Interviewer: The target is a Dabb family protein from Micrococcales: MTAVRHTVAFALPHPPDSAEEAAFLADARRLATIPGVEGFVVLRADGGELPLALSMEFADRDAYAAYDADPLHRDFVERRWLPTVTAFQEADFAVVPPPSALG

The starting nanobody, numbered sequentially along its chain, is: QVQLQESGGGLVQPGGSLRLSCTASESTDSIEFMGWYRQISGKERELVARIYNDDGSTDYSDSVKGRFTITRDNTKNTVYLQMNSLKRGDTAVYYCNALEKGLDFGRIIWGQGTQVTVSS

Predicted complex (target, then binder):
């Protein structure tokens, strides 16, 4: 099994620190409650056209697929993501585990 | 950059029909889906219908199933929304949208909206 880190950088039409941005991010943070989501963070980029990111980890690709299909995630995509986000870029990574201590 | 041009809105009696069109300014090869949202006054924008470019599959909101049909003409880069059996509750601004997606990068594109008014 190989853990997966899912990161999506994105842009909103709202100014940074606006009430609209905060409301979007509050809804996005609810994704962290979906079973199998680990290490969920909201990030702000230093400049550029994609100033925000969500990043989260799954124990394996099956957990990631379950997240993708989860009703809370699908509702967020339909009601918040698609109507609000203007641009985004996804980056999925296989986690490279640290070396074993046994030599 | 892809732009969307809508047409076909207007005033219609309850039980009537309208057909909306949305034309993309460029080839739809990079467009994953095109579709329609609507904004009823005082409410959030909601999905009406969507059609996926890869396999032609469709999504409809429950409130329009059986009454509305989305279709696509790839030779004209155009999607159509056939709206039958219109009700007063269908009165809204209808927005075409599209997801333009390359490898991992996506851009969500909106038309300017067209008013549909169902009134006797």

Designer: None of these binders has been made or tested, so every structure and binding effect here is a prediction.

Interviewer: What does I108P, in the binder's CDR3, do?

Designer: Predicted affinity is lower. I108 lies against target L82, V85 and F88 and forms a backbone hydrogen bond with T86. Proline keeps only the L82 contact. The binder shifts, gaining contacts around target E78 and L82 but losing others, including the backbone bond from its G106 to target F88. Proline has no backbone NH to donate, which probably disrupts pairing with the target's strand. The starting sequence remains the working design.

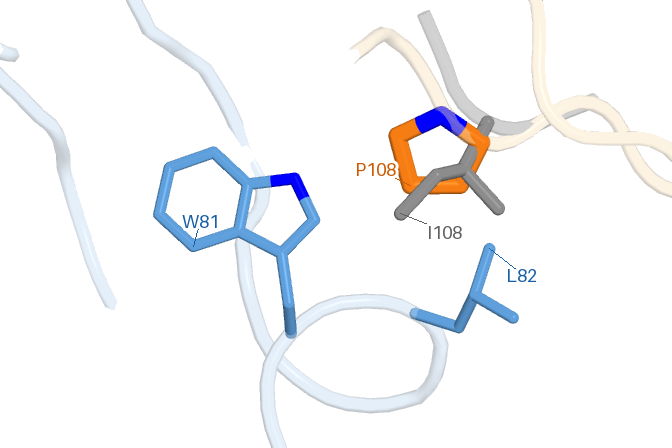
I108P near target W81 and L82, with the old binder laid onto the new pose; the old side chain is gray, the new one orange and the target's residues blue. Each close-up shows one of several predicted models, with close polar atoms joined by dashes; some don't hold up in repeat predictions, and the text doesn't count them.

Interviewer: How about F33W in CDR1, R50K in CDR2 and D104L in CDR3, together?

Designer: Computed binding goes down sharply. In the working design, F33 rests on target L82, R50 forms a salt bridge with target E78, and D104 bonds backbone to backbone with target E90. The mutant has no reliable placement on the target, so I cannot describe new contacts or single out a substitution. It is set aside.

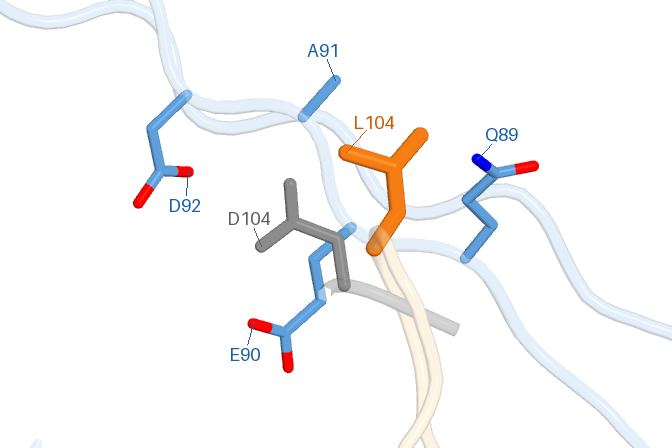
D104L near target Q89, E90, A91 and D92, with the mutant laid onto the earlier design's pose.

Interviewer: What happens with F105H, in CDR3?

Designer: It is predicted to diminish binding. The phenylalanine spans target L50, F88 and Q89, while histidine reaches only Q89. A smaller, more polar ring seems a poorer partner for the hydrophobic L50 and F88. F105 stays.

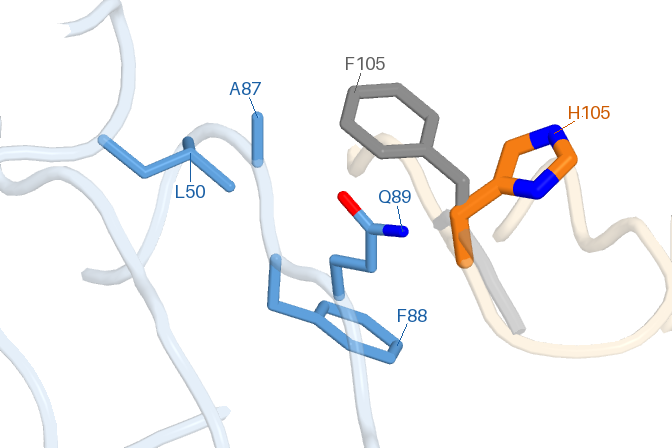
F105H beside target L50, A87, F88 and Q89.

Interviewer: And I108L?

Designer: Predicted affinity is higher. Leucine keeps the packing against target L82 and V85 and the backbone bond with T86. It gives up F88, while the binder's F105 picks up target A87. Moving the side chain's branch farther from the backbone may let it settle more comfortably, though the contacts alone don't explain the gain. This becomes the working design.

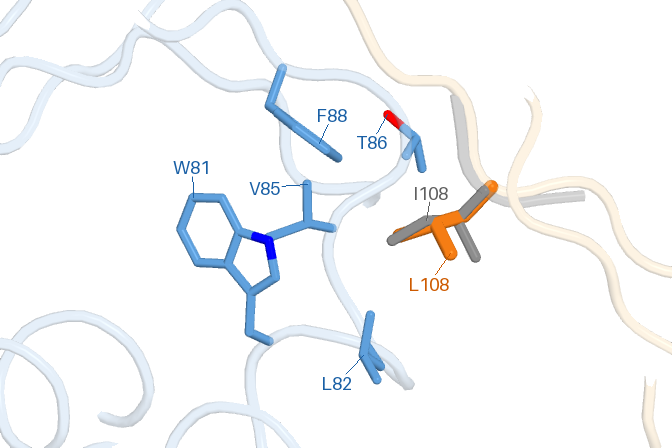
I108L among target W81, L82, V85, T86 and F88.

Interviewer: What does L108N do at that same position?

Designer: Computed binding falls steeply, and no dependable pose emerges. Asparagine is close to leucine in size, but it brings a polar amide to a spot facing target L82 and V85. Those side chains offer no hydrogen bonds to replace the water it would shed, which likely accounts for the loss. L108 is retained.

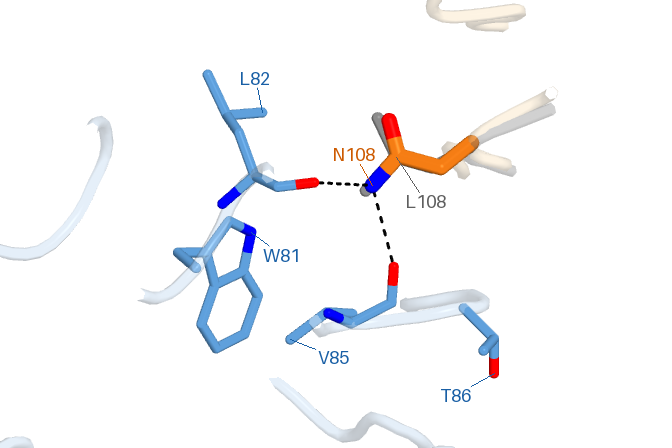
L108N beside target W81, L82, V85 and T86.

Interviewer: How does G106W, also in CDR3, fare?

Designer: It is predicted to boost binding. Glycine offers only a backbone hydrogen bond to target F88. Tryptophan preserves that bond and also packs against F88, so added aromatic contact is a plausible source of the gain. Its neighbors adjust: binder F105 leaves F88 and lies against target E49 and L50, and binder D104 trades its backbone bond with E90 for a hydrogen bond to Q89. W106 joins the working design.

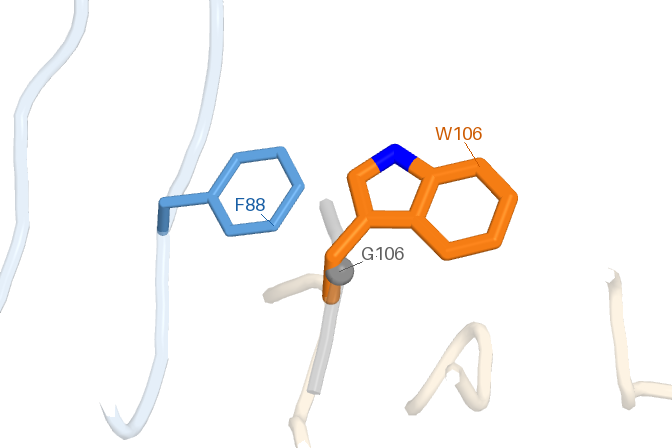
G106W next to target F88.

Interviewer: What about F33L, in CDR1?

Designer: Predicted affinity is much lower. Phenylalanine sits against target L82, whereas leucine only grazes it, and binder F105 also loses its contact with target E49. Both residues are hydrophobic, so the reach and flat face of phenylalanine appear to matter here. The working design keeps F33.

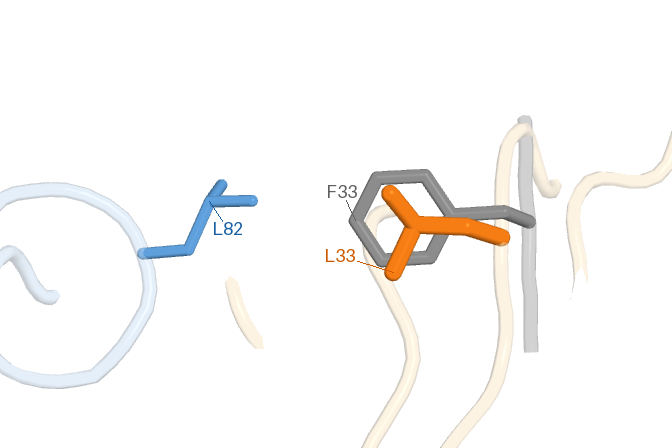
F33L next to target L82.

Interviewer: What comes of L103N, in CDR3?

Designer: Computed binding is about the same. Neither leucine nor asparagine has a lasting contact with the target, which may be why a swap so costly at 108 is tolerated here. It is not carried forward.

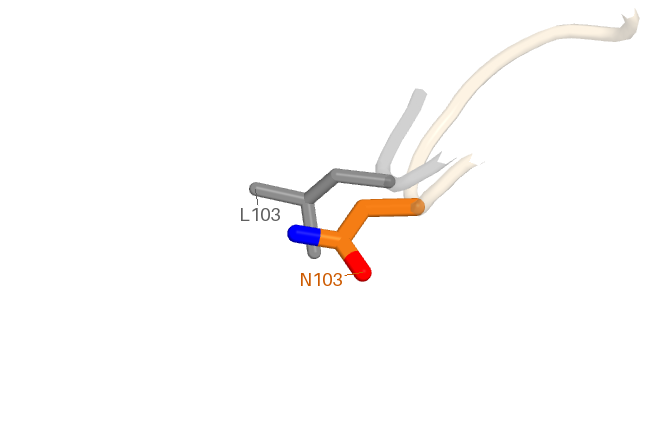
L103N, with no target residue close enough to be drawn.

Interviewer: Suppose the binder takes R50L, F105S and R107M at once?

Designer: That is predicted to diminish binding severely. Beforehand, R50 pairs with target E78, F105 lies against target E49, L50 and Q89, and R107, in CDR3, just brushes target T86 and A87. The mutant cannot be placed with any certainty. Removing a salt bridge and a large hydrophobic side chain could each hurt, but their effects can't be separated. None of these is kept.

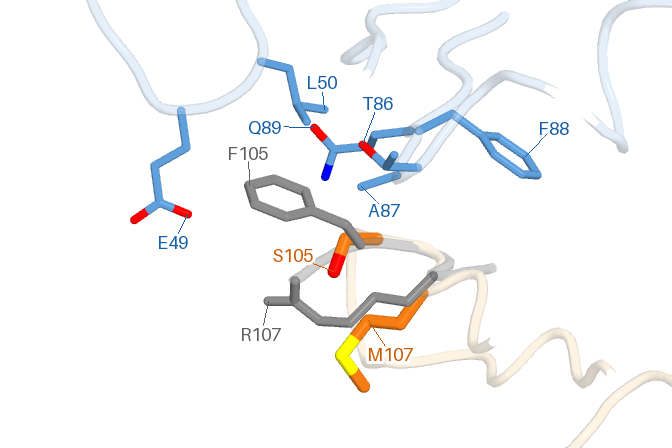
F105S and R107M near target E49, L50, T86, A87, F88 and Q89, with the mutant laid onto the earlier design's pose.

Interviewer: What about I31L in CDR1, N53M in CDR2 and F105I?

Designer: Computed binding goes up. Positions 31 and 53 make no consistent contact with the target before or after. At 105, isoleucine holds on to target L50 but lets go of E49 and Q89. Binder R107 now forms a salt bridge with target E49, while binder D104 loses its bond to Q89. The smaller residue at 105 may make room for that charge pair, but no substitution here is assessed alone, so the credit is shared. All three enter the working design.

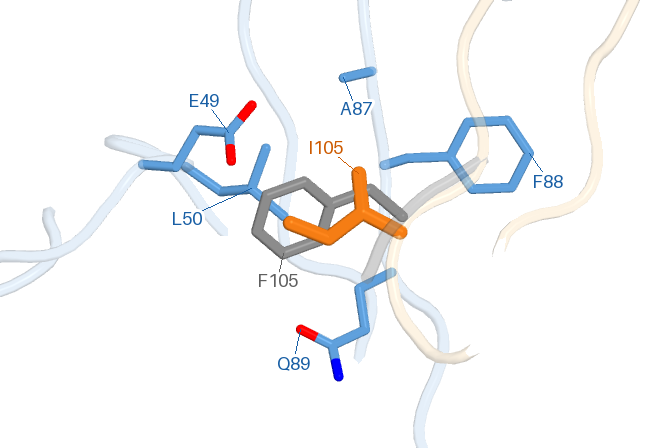
F105I beside target E49, L50, A87, F88 and Q89.

Interviewer: How do R50K, D104M and I105L do together?

Designer: Predicted affinity is far lower. K50 still forms the salt bridge with target E78. Where D104 hardly reaches target F88 and Q89, methionine packs against Q89 and adds a backbone hydrogen bond to it. L105 extends from target L50 to A87 and F88, and the binder's framework Y37 gains a hydrogen bond to the backbone of E78. These contacts don't explain the drop, and they show that a busier interface need not be a better one. The working design is unchanged.

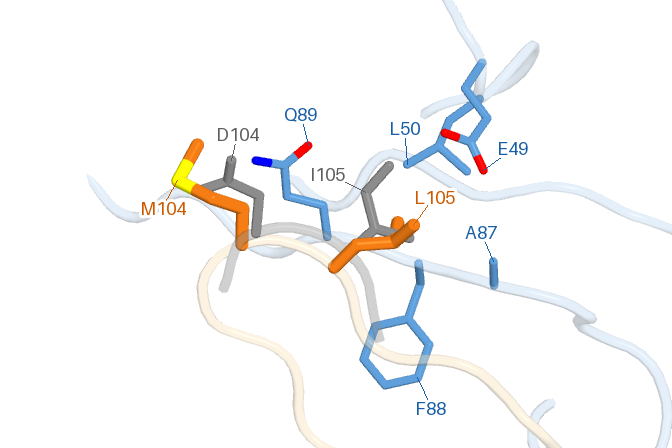
I105L and D104M beside target E49, L50, A87, F88 and Q89.

Interviewer: And L103N, now on this working design?

Designer: Again, predicted affinity is essentially unchanged. Position 103 still has no stable contact with the target as either residue, so L103 stays.

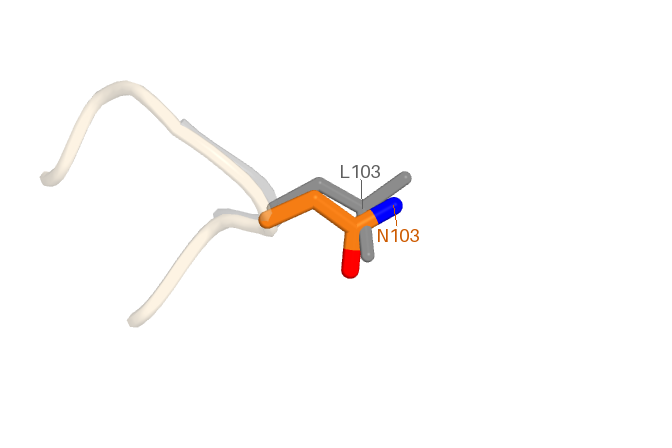
L103N, with no target residue near enough to appear.

Interviewer: What does L99H, in CDR3, do?

Designer: Computed binding goes down a long way. Histidine packs against target F88 just as leucine does, and binder L108 even gains contact with F88, so lost contacts are not the explanation. One possibility is that partly burying a polar ring against F88 costs more than it returns. L99 is kept.

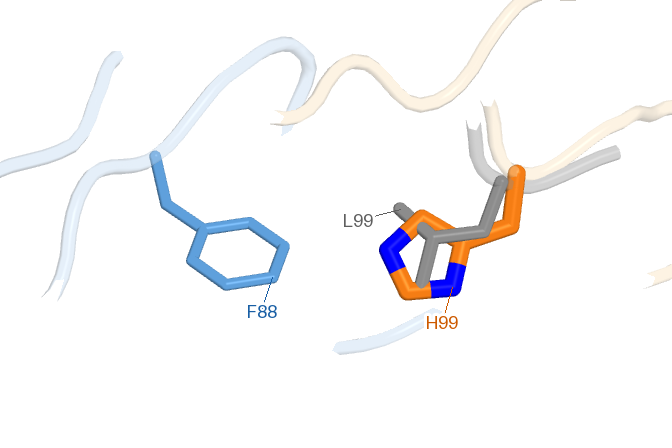
L99H next to target F88.

Interviewer: How about D29S, in CDR1?

Designer: It leaves computed binding about level. Neither residue engages the target steadily, so removing this negative charge seems to matter little. D29 remains.

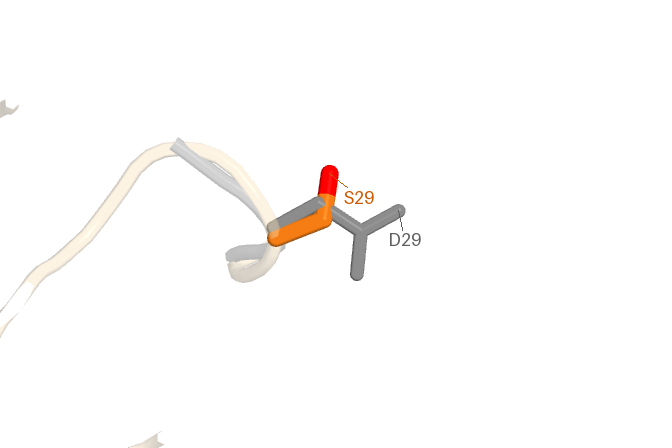
D29S, with no target residue within drawing range.

Interviewer: And E32D, in the same loop?

Designer: There is no real change in predicted affinity. The substitution shortens an acidic side chain, and although it is next to F33, neither version makes a persistent contact with the target. E32 stays.

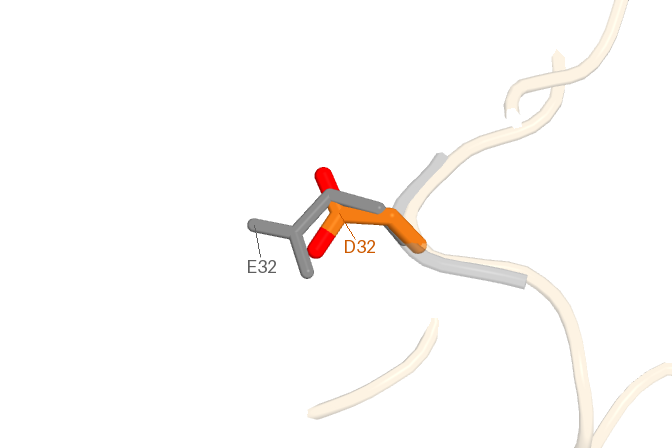
E32D, with no target residue close enough to be shown.

Interviewer: What happens with L99Y, I105P and L108Y, all in CDR3?

Designer: The combination is predicted to diminish binding greatly. In the working design, L99 meets target F88, I105 meets target L50, and L108 meets target L82 and V85 while bonding to the backbone of T86. The mutant yields no trustworthy pose. The tyrosines may crowd the interface and proline may distort the loop, but the cause can't be isolated. The mutant is dropped.

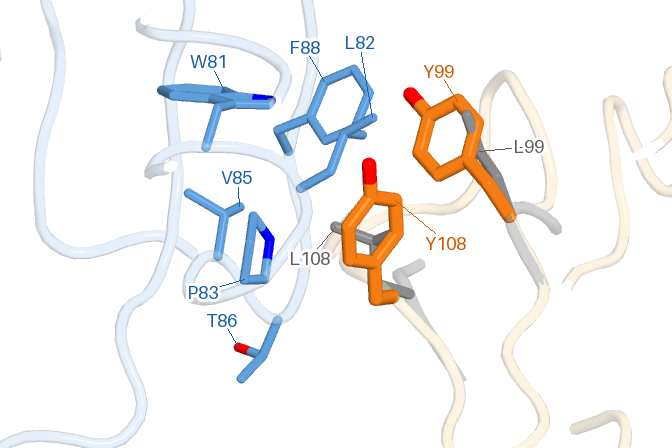
L108Y and L99Y near target W81, L82, P83, V85, T86 and F88, with the mutant laid onto the earlier design's pose.

Interviewer: Which design comes out best overall?

Designer: The working design carrying I31L, N53M, F105I, G106W and I108L. Its predicted affinity is much higher than that of the start, and its interface is modelled with confidence. The sequence is: QVQLQESGGGLVQPGGSLRLSCTASESTDSLEFMGWYRQISGKERELVARIYMDDGSTDYSDSVKGRFTITRDNTKNTVYLQMNSLKRGDTAVYYCNALEKGLDIWRLIWGQGTQVTVSS

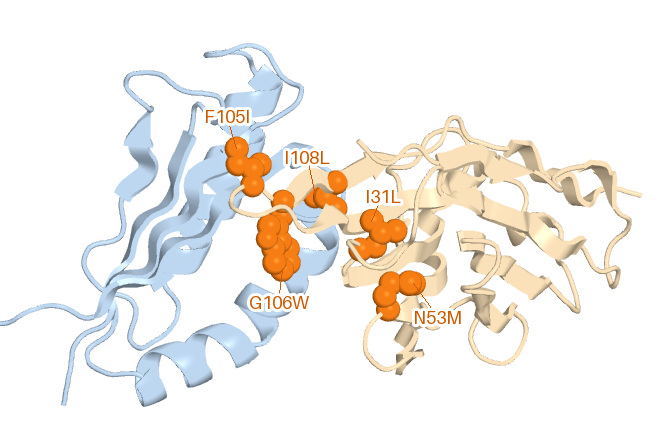
The whole final complex, with the target pale blue, the binder pale orange and the side chains that differ from the start as orange spheres.

Interviewer: So what does this target want from a binder?

Designer: The predictions favor a CDR3 that runs along the target's strand, with backbone hydrogen bonds from binder 106 to target F88 and from binder 108 to target T86. Hydrophobic side chains surround those bonds. Tryptophan at 106 and leucine at 99 cover F88, leucine at 108 fits against L82 and V85, and isoleucine at 105 meets target L50. Outside CDR3, phenylalanine at 33 rests on L82, and framework Y37 and W110 lie against target P83, though those two are never varied.

The favored design also has positive charges facing the target's acidic residues: binder R50 pairs with E78 on a helix, and binder R107 with E49 on a loop. Those arginines are only replaced alongside other substitutions, so their individual worth is uncertain.

The predictions disfavor proline or asparagine at 108, histidine at 99 or 105, and leucine at 33. In short, avoid interrupting the backbone pairing, putting polar groups against the hydrophobic patch, or shortening the reach to L82. The substitutions tried at binder 29, 32 and 103, which have no steady hold on the target, make little difference to computed binding.